Substitutions in a minibinder against a methyltransferase

The target is a methyltransferase from a Deltaproteobacteria bacterium.

Target sequence: MAEHQGRSARDGDPESGVQGPVRYAHNDYTEQSGPQRVRDLLGEEAERLLLGRFAVINVWKPIRGPVEQAPLAVCDARTIRPEDFVSTDLRYRDRTGEIYSLRWSPIHTWFYFPRMSADEAMLLKCFDSEPGRARFTAHSAFDDPGSPPDAPVRESIEVRTLAFFLAK

Starting binder sequence: MPEEVRVSPSADFQPYLIRLSSSTTLSELIAEQARAIEDIAAGRRPDVRLDPRRLTSEEFARAAGLRR

Every structure here is computed, and every binding outcome is inferred from those structures rather than measured.

R53V leaves the binder about as good, by prediction, as the starting design, which stays the parent. Position 53 lies in the binder's second strand. Arginine and valine both form a backbone hydrogen bond with target Y112 and rest against Y112 and P114. The pose shifts, but these contacts survive, suggesting that they need neither length nor charge.

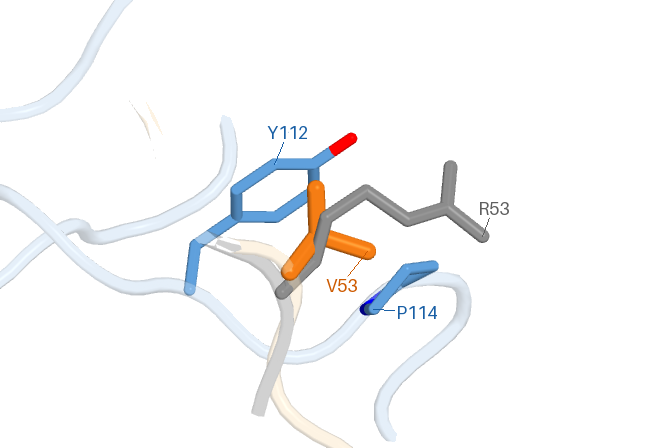
R53V beside target Y112 and P114, with the old side chain gray, the new one orange and target residues blue. Throughout, dashed lines are the polar contacts of just the one model drawn; a bond that most other predictions lack is treated as absent in the text.

The binder is next altered by R54Q, and its predicted grip stays much as it was. In the same strand, arginine lies against target F111, whereas glutamine meets T109. One contact replaces another, and the parent is retained.

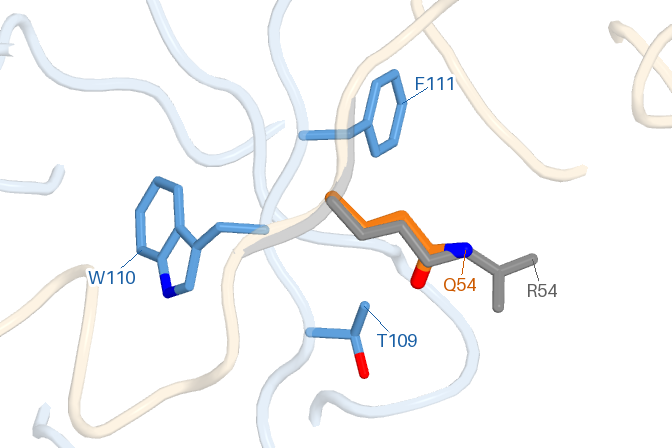
R54Q with target T109, W110 and F111.

Given L55R, the candidate is expected to fall short of the parent in binding. Leucine, also in the second strand, makes a backbone hydrogen bond with target W110 and nestles among W110, Y112 and F142. The arginine variant cannot be placed reliably, so its contacts are unknown. A charged group probably suits this aromatic patch poorly, and leucine stays.

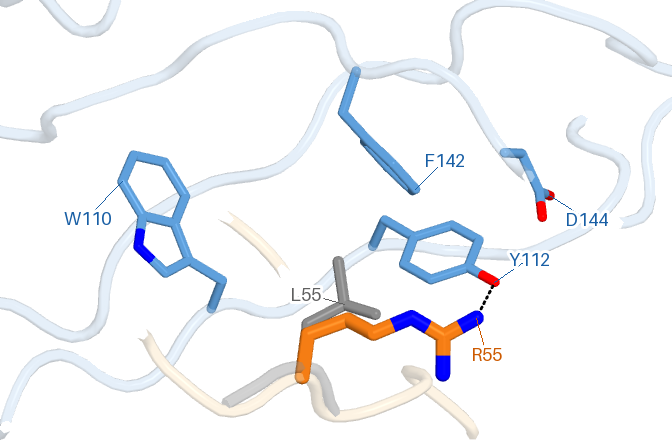
L55R with target W110, Y112, F142 and D144.

For predicted binding, D12E/A61F/R68K is essentially inconsequential. Loop residue 12 gains a salt bridge with target R133 but loses A134. F61 in the second helix and K68 at the tail engage target W104, which their predecessors only graze. Losses elsewhere, including binder Y16's side-chain contact with target L123, may offset these gains. None of the three is kept.

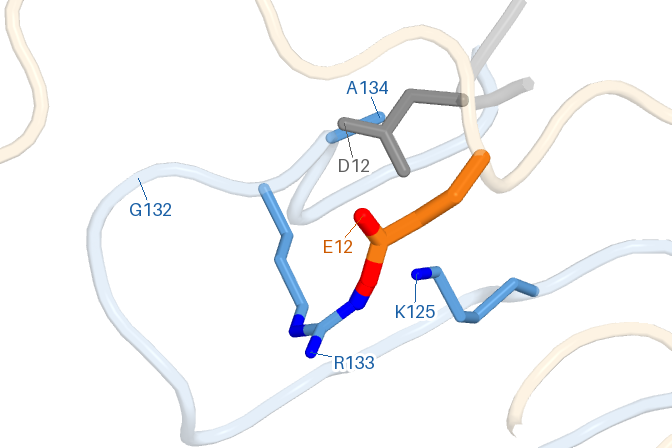
D12E with target K125, G132, R133 and A134.

L17V renders the binder more potent at binding in the prediction, and this candidate becomes the parent. Position 17, in the first strand, keeps target F113, M116, E120 and M122 while giving up A121. Binder L20 and R49 gain contact with target E120, although binder R19 loses its salt bridge there. Compact, beta-branched valine favors strand geometry and may seat this segment better.

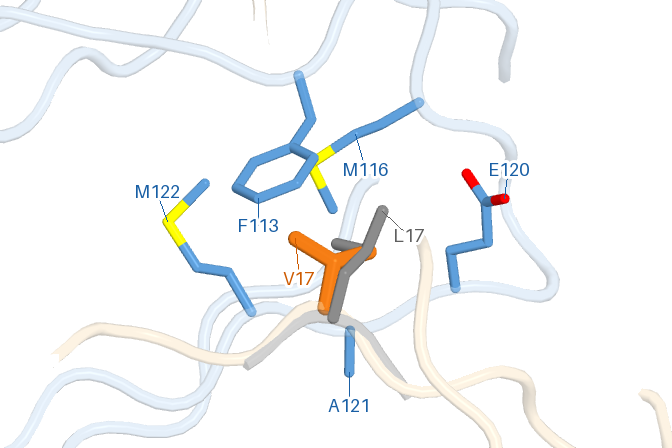
L17V with target F113, M116, E120, A121 and M122.

V17L/L29I/F60L leaves a far weaker predicted binder and is discarded. L17 regains target A121. In the first helix, I29 keeps target K61 but loses V59. In the second, L60 keeps target W110 and F142 but loses the A73 and S140 that phenylalanine reaches. Undoing L17V should cost something, but the size of the drop suggests that the poorer fit at 29, 60 or both adds to it.

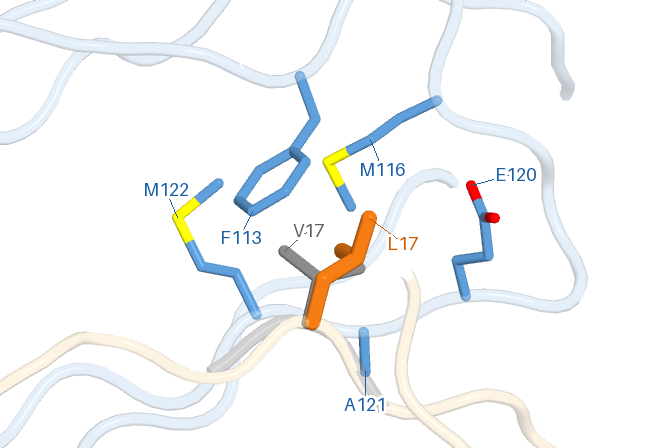
V17L with target F113, M116, E120, A121 and M122.

With L26S, the binder's modelled grip is nearly unchanged, and the parent stands. Leucine in the first helix lies against target V159, while serine only brushes V159 and D11. This hydrophobic contact appears dispensable.

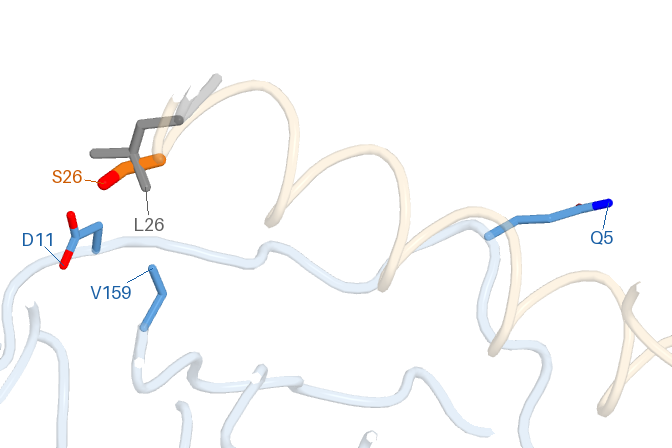
L26S with target Q5, D11 and V159.

Given E58Q, the candidate is expected to roughly equal the parent, which is retained. Glutamate in the second helix contacts target W104, and glutamine merely skims W104 and P106. Neither that contact nor the negative charge seems to contribute much.

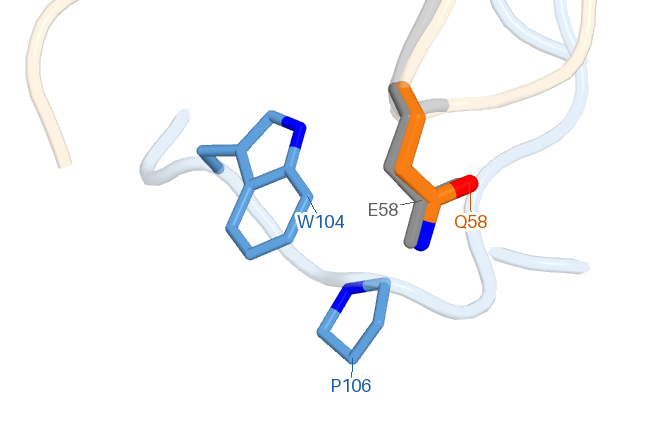
E58Q with target W104 and P106.

For predicted binding, P15A is beneficial, and it is carried forward. Proline in the first strand touches target V74, F111, M122 and L124, while alanine keeps only V74. Just upstream, however, binder A11 and F13 gain backbone hydrogen bonds to target R53 and K125 respectively, and F13 reaches target I57. Removing proline's rigid ring may let the preceding loop settle against the target.

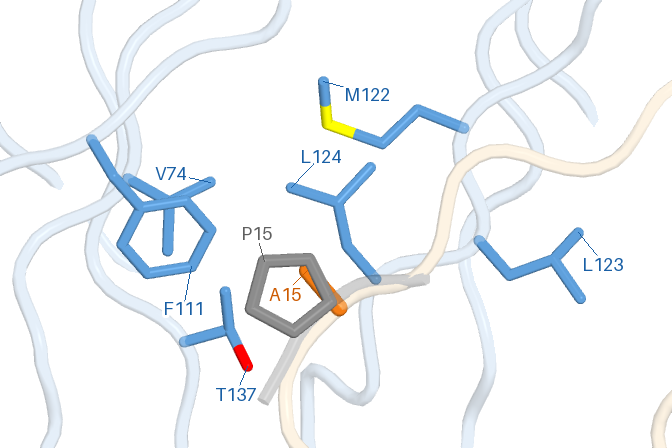
P15A with target V74, F111, M122, L123, L124 and T137.

E38D/P52E/L55H is predicted to make the binder less potent, so the parent stays. D38 in the first helix gains only a glancing touch of target H4, and loop residue 52 keeps target F111 and F113. H55 retains the backbone bond to target W110 and contact with Y112 but loses F142, while binder F60 loses target S140. Together with L55R, this hints that position 55 prefers a nonpolar side chain, although the other substitutions may share the blame.

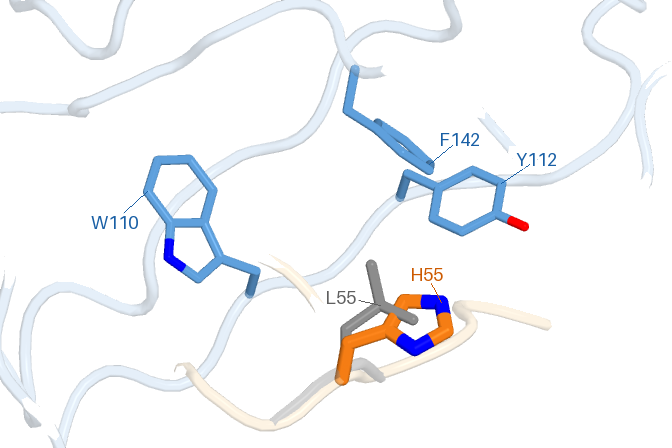
L55H with target W110, Y112 and F142.

E4K leaves the binder about equally good in the model and is not adopted. Glutamate in the amino-terminal loop has no persistent partner, whereas lysine touches target M1 and forms a salt bridge with target E45. An ion pair on a probably mobile, exposed tail may be worth little.

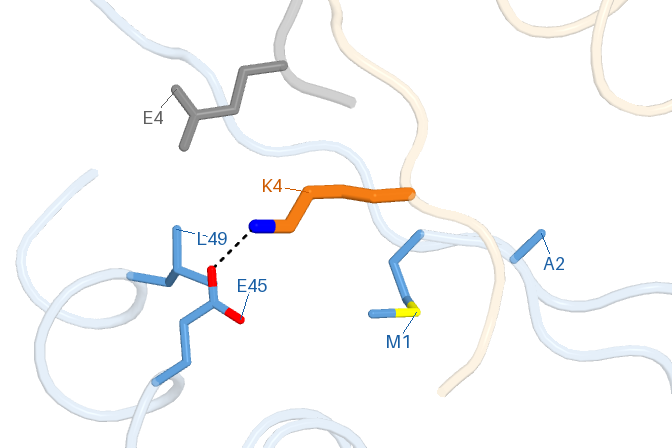
E4K with target M1, A2, E45 and L49, the old binder laid onto the new pose.

The binder is altered by Y16L/E58D/L66Q. Its predicted grip tightens, and this candidate becomes the parent. In the first strand, L16 keeps tyrosine's backbone bond to target L123 and adds side-chain contact with it. Residue 58 stays marginal, while Q66 in the tail goes from grazing target W104 to resting on it. Binder Q14 and A64 also gain target A134 and F142 respectively, though some contacts elsewhere are lost. The leucine pairing is an attractive explanation, but no candidate tests it alone.

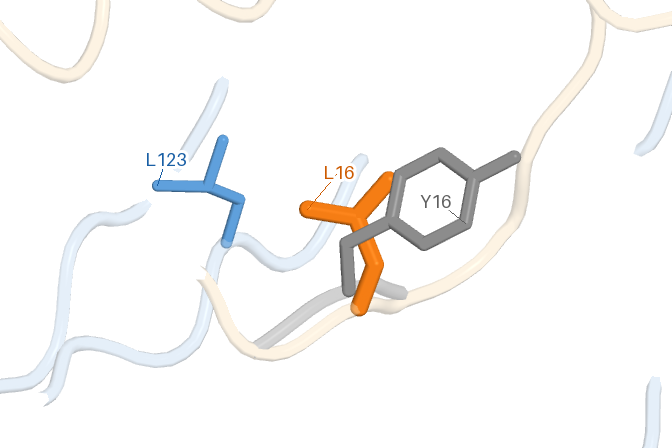
Y16L with target L123.

Given I18G, the candidate is expected to fall far short of the parent and is dropped. Glycine preserves the first strand's backbone bond to target A121, but isoleucine's hydrophobic contacts with A121 and L123 vanish. Binder L20 also loses contact with target D119 and E120, and binder L29 with target K61. Glycine probably both leaves a cavity and loosens the strand, so backbone pairing alone seems insufficient.

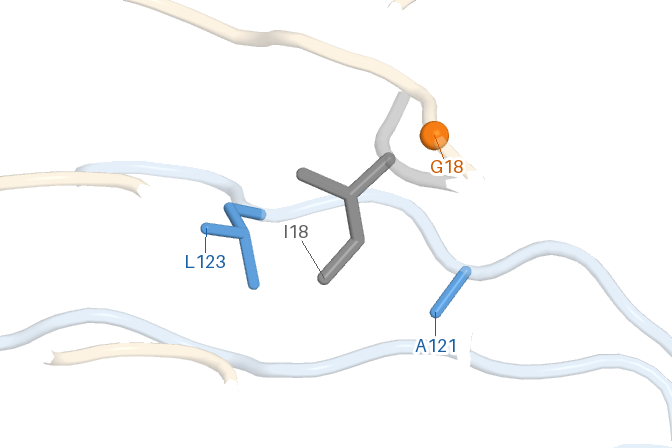
I18G with target A121 and L123.

For predicted binding, A15N/A36V/S57N is harmful, and the parent is kept. N15 adds target F111 to V74, but neighboring binder residues F13 and Q14 lose contacts. V36 in the first helix gives up a faint touch of target L123. In the second helix, serine hydrogen-bonds to target W104 and the backbones of S105 and H108, whereas N57 only brushes P106 and H108. Losing that network is a plausible cause, though not an isolated one.

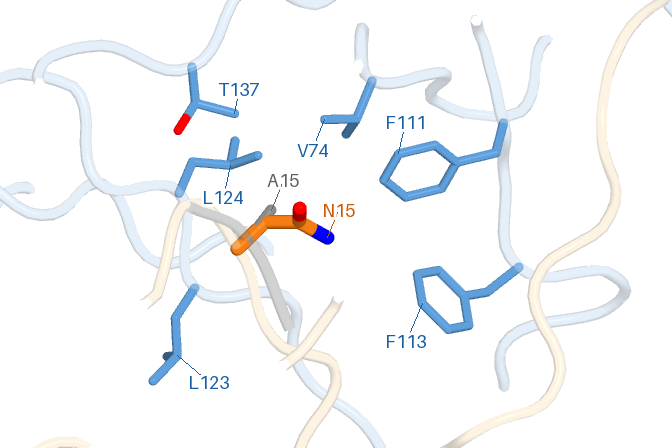
A15N with target V74, F111, F113, L123, L124 and T137.

V17Y/S57T/R68T renders the binder far less potent in the prediction and is set aside. Y17 gains a hydrogen bond to target E120 but loses M116 and M122. T57 preserves serine's hydrogen bonds, T68 lets go of target W104, and binder I37 loses target F165. Bulky tyrosine is a natural suspect where valine already outperforms leucine, but the three effects cannot be separated.

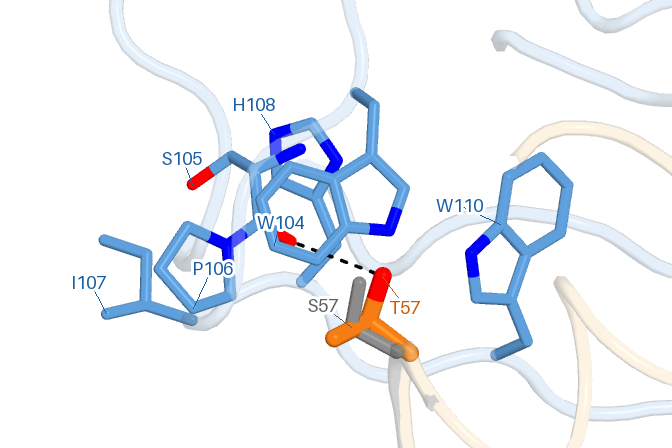
S57T with target W104, S105, P106, I107, H108 and W110.

A41V leaves the binder about as strong, by prediction, so the parent stands. Alanine in the first helix just reaches target F165, and valine makes fuller contact. The added hydrophobic surface brings no clear reward.

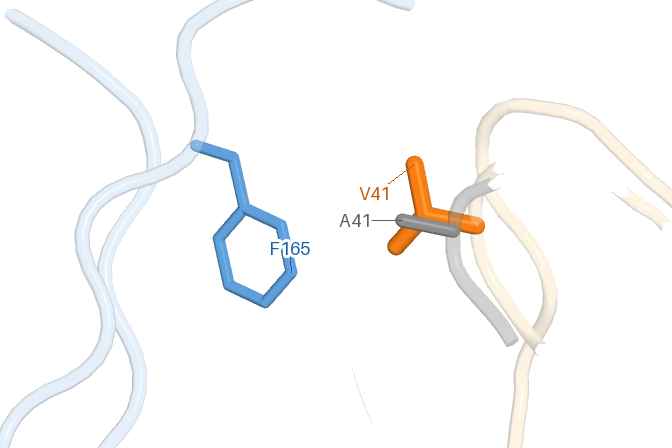
A41V with target F165.

With Q33T, the binder's modelled grip again stays about as it was, and glutamine is retained. Q33 in the first helix touches target V59, L123 and T161, hydrogen-bonding to the last. Shorter threonine keeps only V59 and L123, so the bond appears optional.

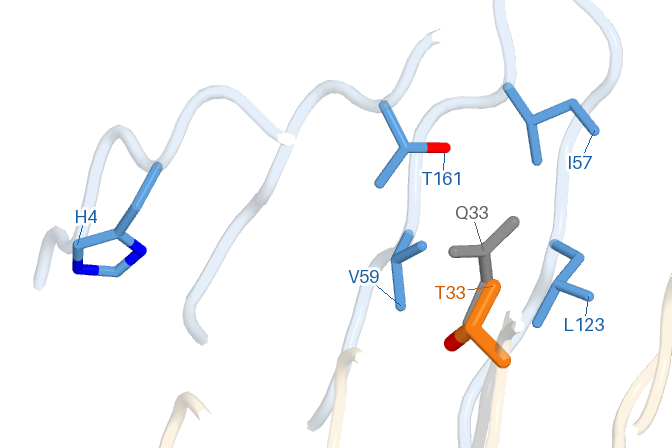
Q33T with target H4, I57, V59, L123 and T161.

The best design carries P15A/Y16L/L17V/E58D/L66Q. It is predicted to bind far better than the starting design, and its interface is modelled with confidence.

Final binder sequence: MPEEVRVSPSADFQALVIRLSSSTTLSELIAEQARAIEDIAAGRRPDVRLDPRRLTSDEFARAAGQRR

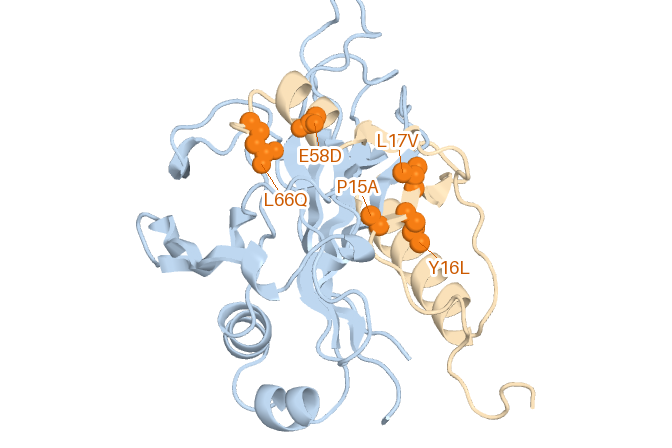
The final complex, with the target pale blue, the binder pale orange and side chains that differ from the start as orange spheres.

The predictions favor a binder that pairs two strands with the target's backbone and supports them with well-fitted hydrophobic side chains. Along target A121 to L123, the clearest preferences are alanine over proline at binder position 15, valine over leucine at 17, and isoleucine over glycine at 18. Leucine at 16 belongs to a favorable combination. Along target W110 to Y112, binder position 55 does best with leucine, which also reaches target F142.

Evidence from combined substitutions supports, less firmly, keeping binder L29 against target V59 and K61, binder F60 against target W110 and F142, and a small hydroxyl side chain at 57 for target W104 to H108. Binder positions 4, 26, 33, 41, 53, 54 and 58 tolerate the single substitutions tried. The predictions argue against glycine at 18 and arginine at 55, and more tentatively against bulk at 17, histidine at 55 and asparagine at 57. Extra salt bridges from the binder's amino-terminal loop bring no evident predicted gain.